Reading the interface of a minibinder for an MpsC domain protein

The starting design is a 64-residue minibinder that lays its second and third helices against a mostly helical surface of its target, the Na+-translocating membrane potential-generating system MpsC domain-containing protein from Vallitalea.

Target sequence: MTKGQLEALISNKMVAFQREQLGRGAEGAKTYISNDMIVIRMKKSLTPAEKQLAMTKQGQGLIKEIRIQLESIIRPKLEELMESLTGAKVISIHNDISTKTGERIDMFIFNCNLEEQLKLD

Starting design: GIEELLKEAEKLVKKLPPGLRAYFLGALAEAIEDISKMGSPTYEEAVERIIKIAIRYLKKMLKQ

The two are predicted to dock like this:
Amino acid sequence: MTKGQLEALISNKMVAFQREQLGRGAEGAKTYISNDMIVIRMKKSLTPAEKQLAMTKQGQGLIKEIRIQLESIIRPKLEELMESLTGAKVISIHNDISTKTGERIDMFIFNCNLEEQLKLD
Amino acid sequence: GIEELLKEAEKLVKKLPPGLRAYFLGALAEAIEDISKMGSPTYEEAVERIIKIAIRYLKKMLKQ
Repeated sequence: MTKGQLEALISNKMVAFQREQLGRGAEGAKTYISNDMIVIRMKKSLTPAEKQLAMTKQGQGLIKEIRIQLESIIRPKLEELMESLTGAKVISIHNDISTKTGERIDMFIFNCNLEEQLKLD
Repeated sequence: GIEELLKEAEKLVKKLPPGLRAYFLGALAEAIEDISKMGSPTYEEAVERIIKIAIRYLKKMLKQ
């Protein structure tokens, strides 16, 4: 499996995972593998209520904290998915969300160089 | 528990302007629905955390 094939597989699995776990599934995902790191950009629109709240600084904070809390609930299953797709262990996850666009970015750090691992396969 | 937190949130939310109140309640309902779909064994704890976050931001919004 090439790096590009794995990136596409992860993107497809992430969209499915978001739909199954969060109900408000991602509109799309794009995955980048670099060394021991995977970055996933998930396209997700703000809801009408969120758009109105985001017009204020306090509303932006509320939206960000709520969405981060929701991510923390699904994190163990997300780690399991990433480990099953890569064959490597997740060391850390970092994420953030744009209150302008609703886009989420997840960054996964693994215990090995994934690009080198793919060469051995 | 959740019941006490909801009563506190309801009290505060009524002090918001009607339009902002509707948007706040809508976003909160969406988050709780998302949690219910996750099938998490810690559903009640997750809902409590969301309501606590909501109360914190309600207090901030009302002080403006």

On the binder's second helix, Y23 and F24 meet target Q52, L53 and L62, while I35 and M38 cover a hydrophobic patch around target L70 and I73. Between them, binder E30 hydrogen-bonds to target T47 and binder D34 forms a salt bridge with target R24. On the third helix, I50, I53, R56 and Y57 follow the target helix bearing L62, E65, I66 and Q69.

All structures and outcomes here are computed, and no experiment backs them. Each step makes substitutions in the reference, the best design so far, and is compared with it.

Quick sanity check on R56K: gain, loss, or wash? A predicted wash, so the starting design remains the reference. Binder R56 forms a salt bridge with target E65, and lysine makes the same pairing. Either long, positively charged side chain appears to serve here.

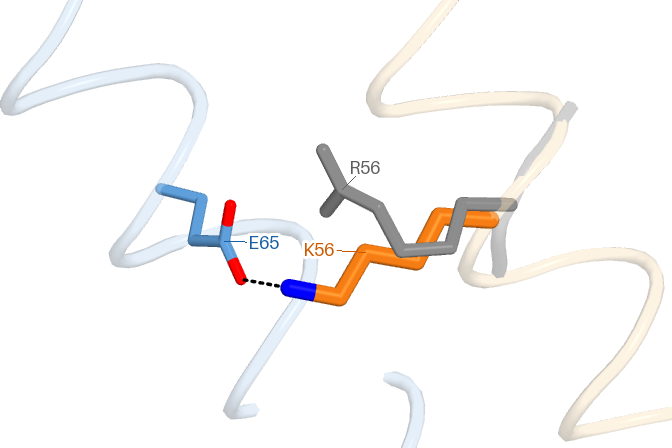
R56K beside target E65, with the old side chain in gray, the new one in orange and the target's residues in blue. The close-ups each come from a single predicted structure, whose polar contacts are dashed; only those that persist from model to model count as bonds in the text.

Does binding get worse or better with K37R? Better, the prediction says, and this becomes the reference. Binder K37 only brushes target Q21 and G23, whereas arginine rests against Q21, L22 and G23 and hydrogen-bonds to the L22 backbone. Its longer reach and flat guanidinium group probably suit this spot, where a target helix gives way to a loop. Elsewhere, binder F24 gains contact with target L53, and binder R49 trades packing for a hydrogen bond with target Q69.

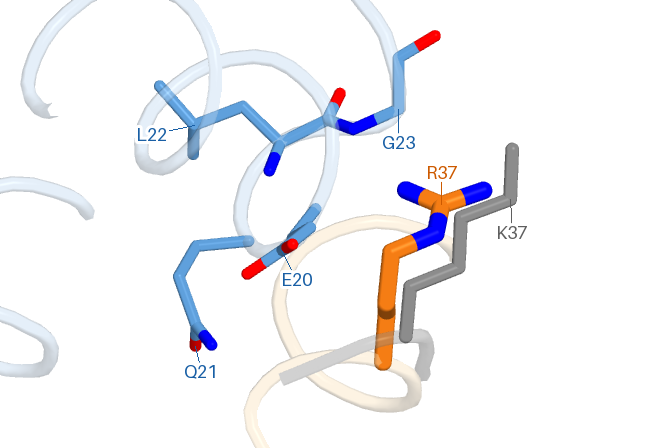
K37R with target E20, Q21, L22 and G23.

Would G26Q count as an affinity-maturing change? No, predicted affinity stays flat, and the reference is unchanged. Glutamine fills in against target A49, which the binder's glycine hardly reaches. Binder R37, however, loses its packing with target L22 and G23, which may offset the added contact.

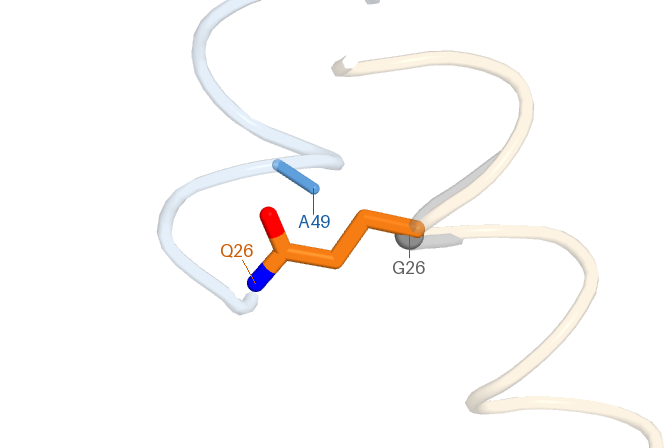
G26Q with target A49.

Is R49Y a gain, a loss, or a wash? A large predicted loss, and it is dropped. Binder R49 hydrogen-bonds to target Q69, while tyrosine merely leans on it. Binder I53 also loses contact with target Q69, and binder M38 with target L22. A bulky, rigid ring may fit poorly here and unsettle the packing around it.

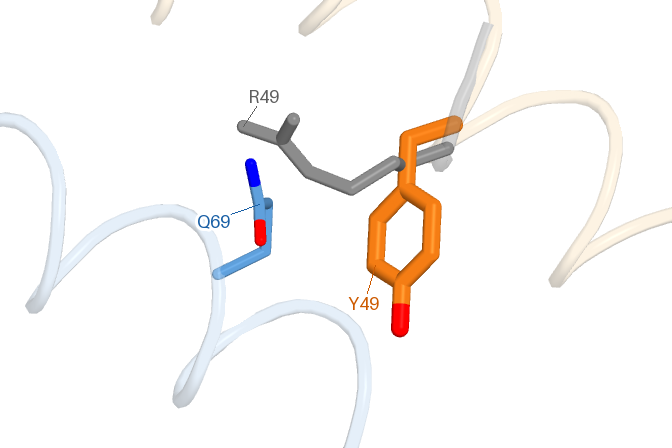
R49Y with target Q69.

Can you tell me whether binding gets worse or better with R37L/R56T? Worse, most likely, so both arginines stay. Leucine at binder position 37 only grazes target Q21, L22 and G23, and its side chain cannot supply the hydrogen bond. Threonine at 56, short and uncharged, gives up the salt bridge to target E65, and binder Y57 loses its hydrogen bond to that glutamate too. Either substitution could be responsible.

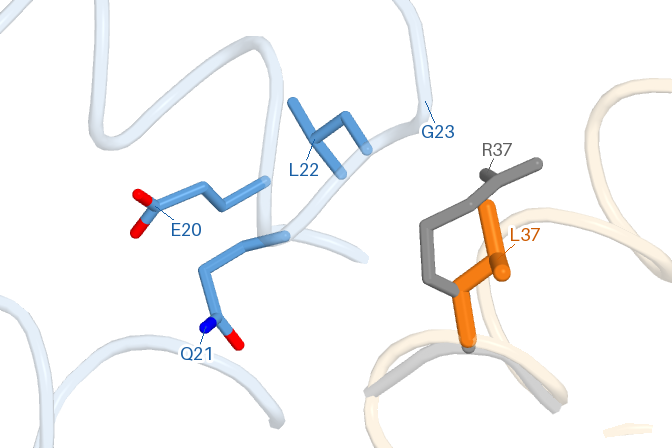
R37L with target E20, Q21, L22 and G23.

Would I35M mature affinity? No, it sharply erodes predicted affinity and is discarded. Methionine keeps the isoleucine's contacts with target L70 and I73 and adds Q69. Binder R49 also gains packing with target Q69, while binder D34 loses it with target L70. These contacts hardly explain so large a drop, though the compact, branched isoleucine may fit the patch better than a flexible chain.

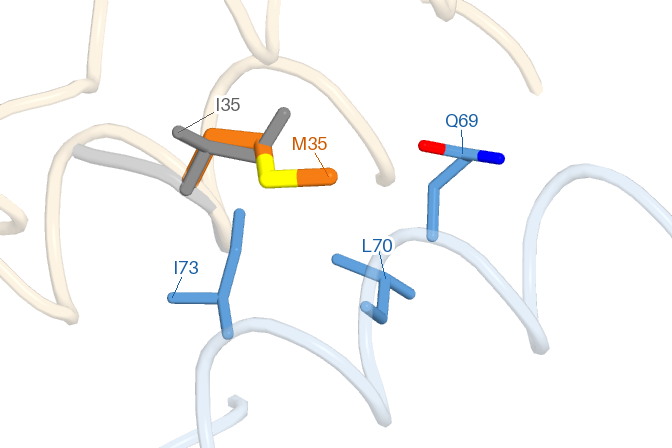
I35M with target Q69, L70 and I73.

What about E30M: gain, loss, or wash? A predicted loss, so the glutamate stays. Binder E30 sits against target T47 and hydrogen-bonds to it, whereas methionine leaves T47 and lies against target R24. A contact between binder K60 and target Q58 appears as well. The polar link to T47 seems worth more than these replacements.

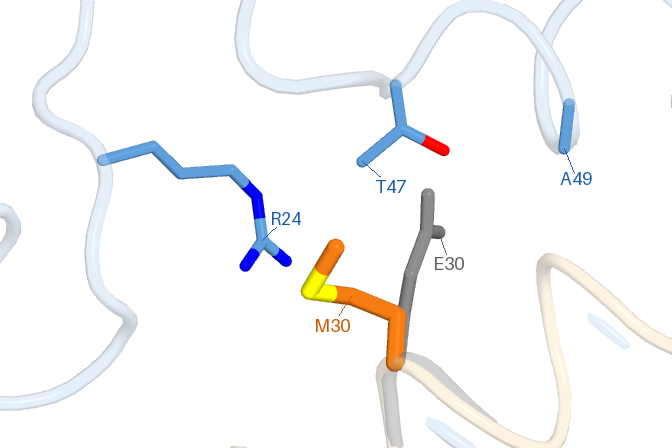
E30M with target R24, T47 and A49.

Is binding worse or better with G26Q/D34A? Better, most likely, and both substitutions join K37R in the new reference. Binder Q26 again meets target A49. Alanine at 34 keeps the aspartate's contacts with target L22 and L70 but gives up the salt bridge to target R24. Since G26Q alone makes no clear difference, D34A is the likelier source of the gain, though it is not tested by itself. Holding a charge against two leucines may cost more than the salt bridge returns.

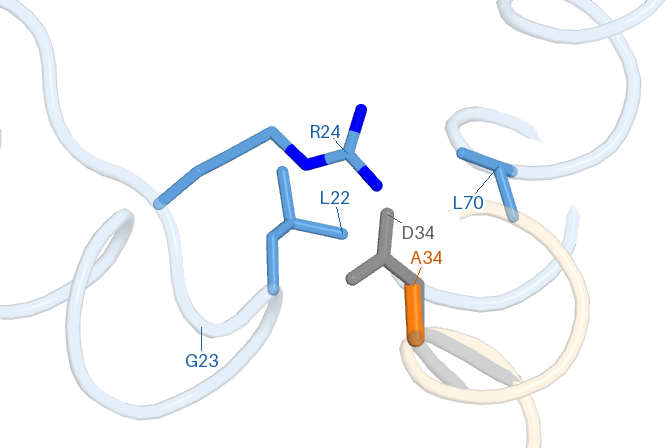
D34A with target L22, G23, R24 and L70.

Would R49K be considered affinity-maturing? No, computed affinity holds about level, and the reference keeps its arginine. Lysine loses the hydrogen bond and scarcely reaches target Q69, while binder A46 settles against target I73. That bond therefore looks dispensable, and the earlier trouble with tyrosine more probably reflects its shape or lack of charge.

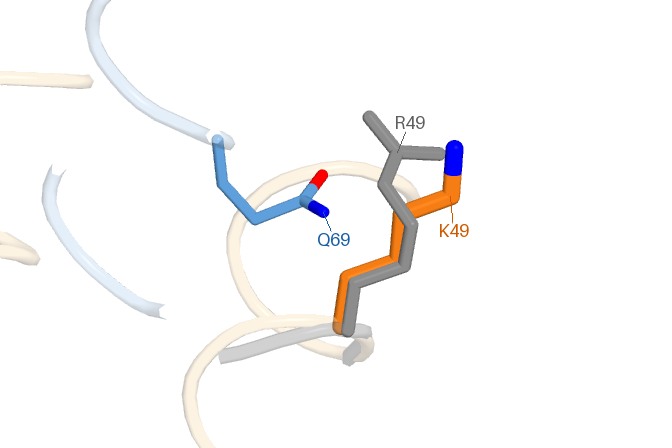
R49K with target Q69.

Quick check on I53K: gain, loss, or wash? A heavy predicted loss, and it goes no further. Binder I53 lies against target E65 and Q69. Lysine keeps only Q69 and forms no salt bridge with E65. Binder F24, A34 and I50 lose their contacts with target L53, L70 and I66, respectively, although binder E30 gains a salt bridge to target R24 and binder A46 meets target I73. A charge here seems to disturb hydrophobic packing across the interface.

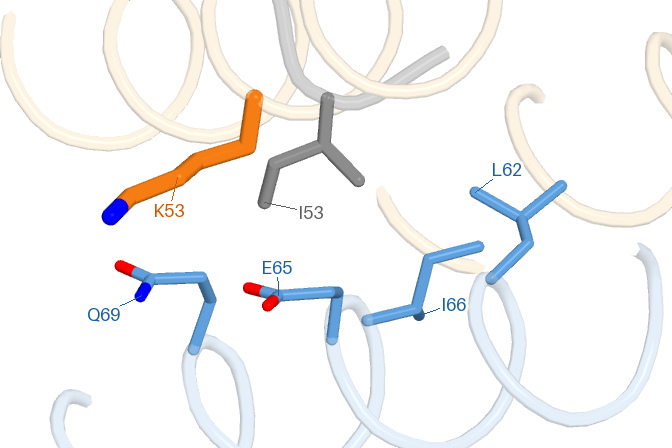
I53K with target L62, E65, I66 and Q69.

Does binding get worse or better with R49K/I53K? Much worse, by prediction, so the reference stands. Binder K49 again only skims target Q69, and K53 touches Q69 but not E65. Binder R56 and Y57 also lose their polar bonds to target E65. The single substitutions point to I53K as the main cause, since it is about as damaging alone and R49K is not.

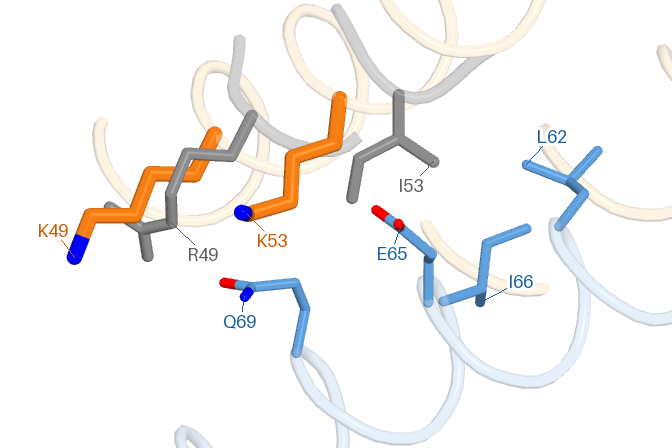
I53K/R49K with target L62, E65, I66 and Q69.

Is A27Y an affinity-maturing change? No, predicted affinity barely moves, and the alanine stays. Binder A27 has only glancing contact with target A49 and L53. Tyrosine reaches target E50, L53, L62, I63 and I66 and hydrogen-bonds to E50, while binder I53 gains contact with target I66. Yet binder Y23 loses its packing with target L53, and binder E30 with target T47. The ring may displace about as much as it adds.

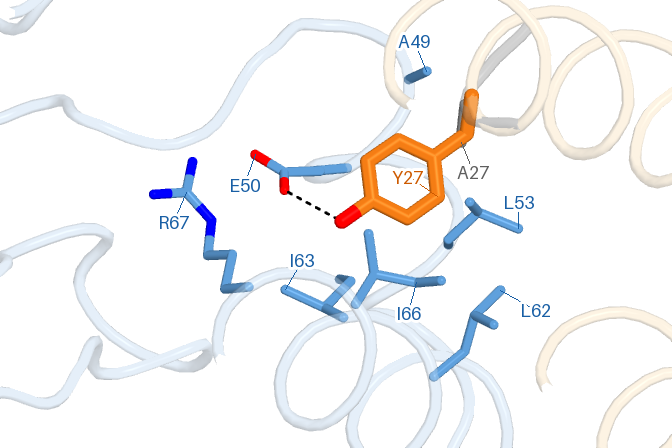
A27Y with target A49, E50, L53, L62, I63, I66 and R67.

And A31H/I53Q: gain, loss, or wash? A large computed loss, and neither is kept. Binder A31 lightly touches target R24, I66 and L70, whereas histidine presses against I66, R67 and L70 and hydrogen-bonds to E50. Glutamine at 53 keeps target Q69 and swaps packing with E65 for a hydrogen bond. Some contacts form elsewhere, but binder A34 and I35 both lose target L70, and binder F24 shifts from target L53 to I66. Histidine may crowd the patch, or position 53 may again miss its hydrophobic side chain; this step cannot separate the two.

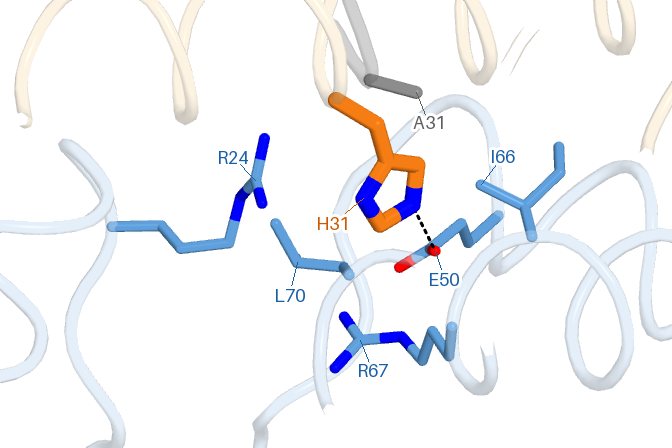
A31H with target R24, E50, I66, R67 and L70.

Will binding be worse or better with A27Y/A46E? Most likely neither, according to the prediction, so the reference holds. Tyrosine makes the same exchange of contacts as before. Glutamate at binder position 46 rests on target I73, which alanine only brushes, while binder R49 loses its hydrogen bond to target Q69. With A27Y neutral alone, A46E appears to add little.

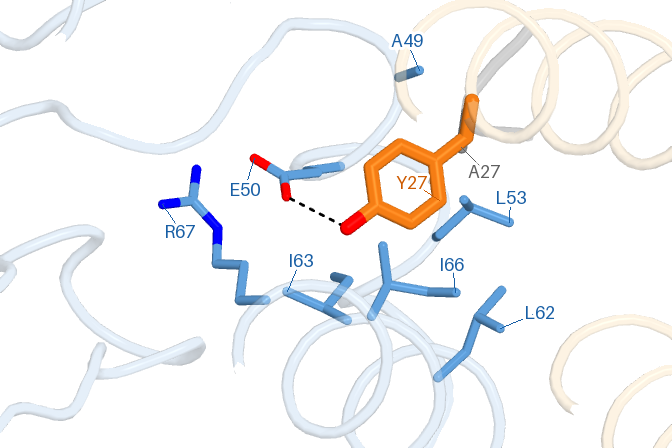
A27Y with target A49, E50, L53, L62, I63, I66 and R67.

Would Y57F mature affinity? No, modelled affinity stays flat, and the tyrosine is retained. Phenylalanine preserves the contacts with target Q58, G61, L62 and E65, losing only the hydrogen bond to E65. The ring, lying over a glycine that leaves it room, seems to matter more than the hydroxyl.

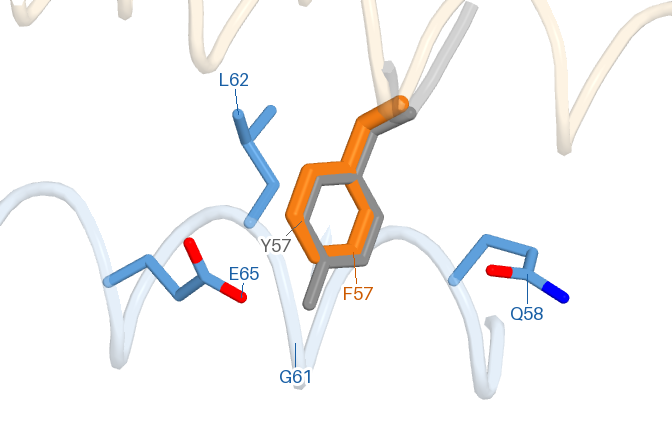
Y57F with target Q58, G61, L62 and E65.

Is Y23S/Q26I a gain, a loss, or a wash? A predicted wash, and neither is carried forward. Serine at binder position 23 keeps the tyrosine's contact with target L53 but loses Q52, and isoleucine at 26 meets target A49 as glutamine does. This end of the interface looks tolerant, although a loss from one substitution could hide a gain from the other.

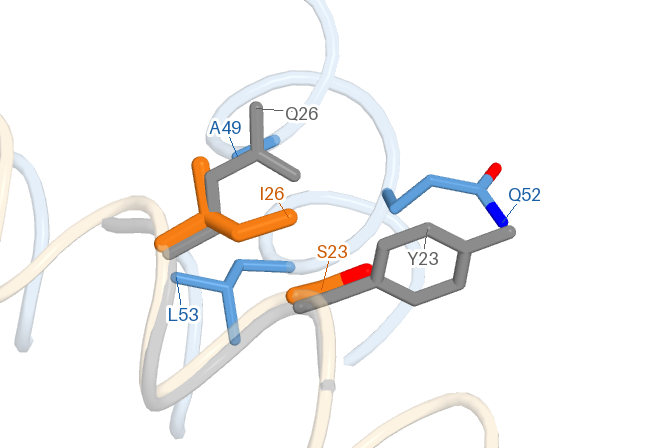
Y23S/Q26I with target A49, Q52 and L53.

The best design overall is G26Q/D34A/K37R, with a confidently modelled interface and a far better predicted outcome than the start. In its final model, R37 retains only its contact with target G23, so the hydrogen bond seen earlier may not be a fixed feature.

Final design: GIEELLKEAEKLVKKLPPGLRAYFLQALAEAIEAISRMGSPTYEEAVERIIKIAIRYLKKMLKQ

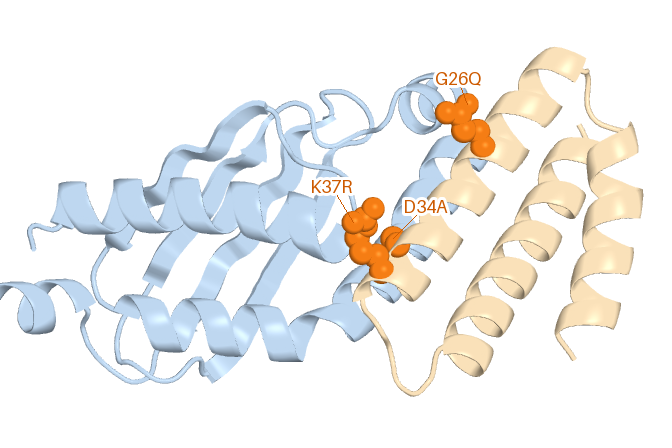
The whole final complex, with the target in pale blue, the binder in pale orange and the side chains that differ from the start as orange spheres.

So what does this target want from a binder? The predictions favor hydrophobic coverage of target L22, I66, L70, I73 and I74, supplied by binder I35, M38 and I50, probably helped by a small, uncharged residue at 34. They favor isoleucine at 35 and 53 in particular, with an aromatic ring at 57 over target G61 and L62. Around that core, they favor glutamate at 30 for target T47, arginine at 37 beside target G23, and either arginine or lysine at 49 and 56, facing target Q69 and E65.

Binder positions 23, 26, 27 and 46 appear more forgiving, but extra contacts there bring no clear predicted gain. The predictions argue against methionine at 30 or 35, tyrosine at 49, lysine at 53, and the pairs R37L/R56T and A31H/I53Q. Above all, they favor keeping the hydrophobic packing intact over adding polar bonds at its expense.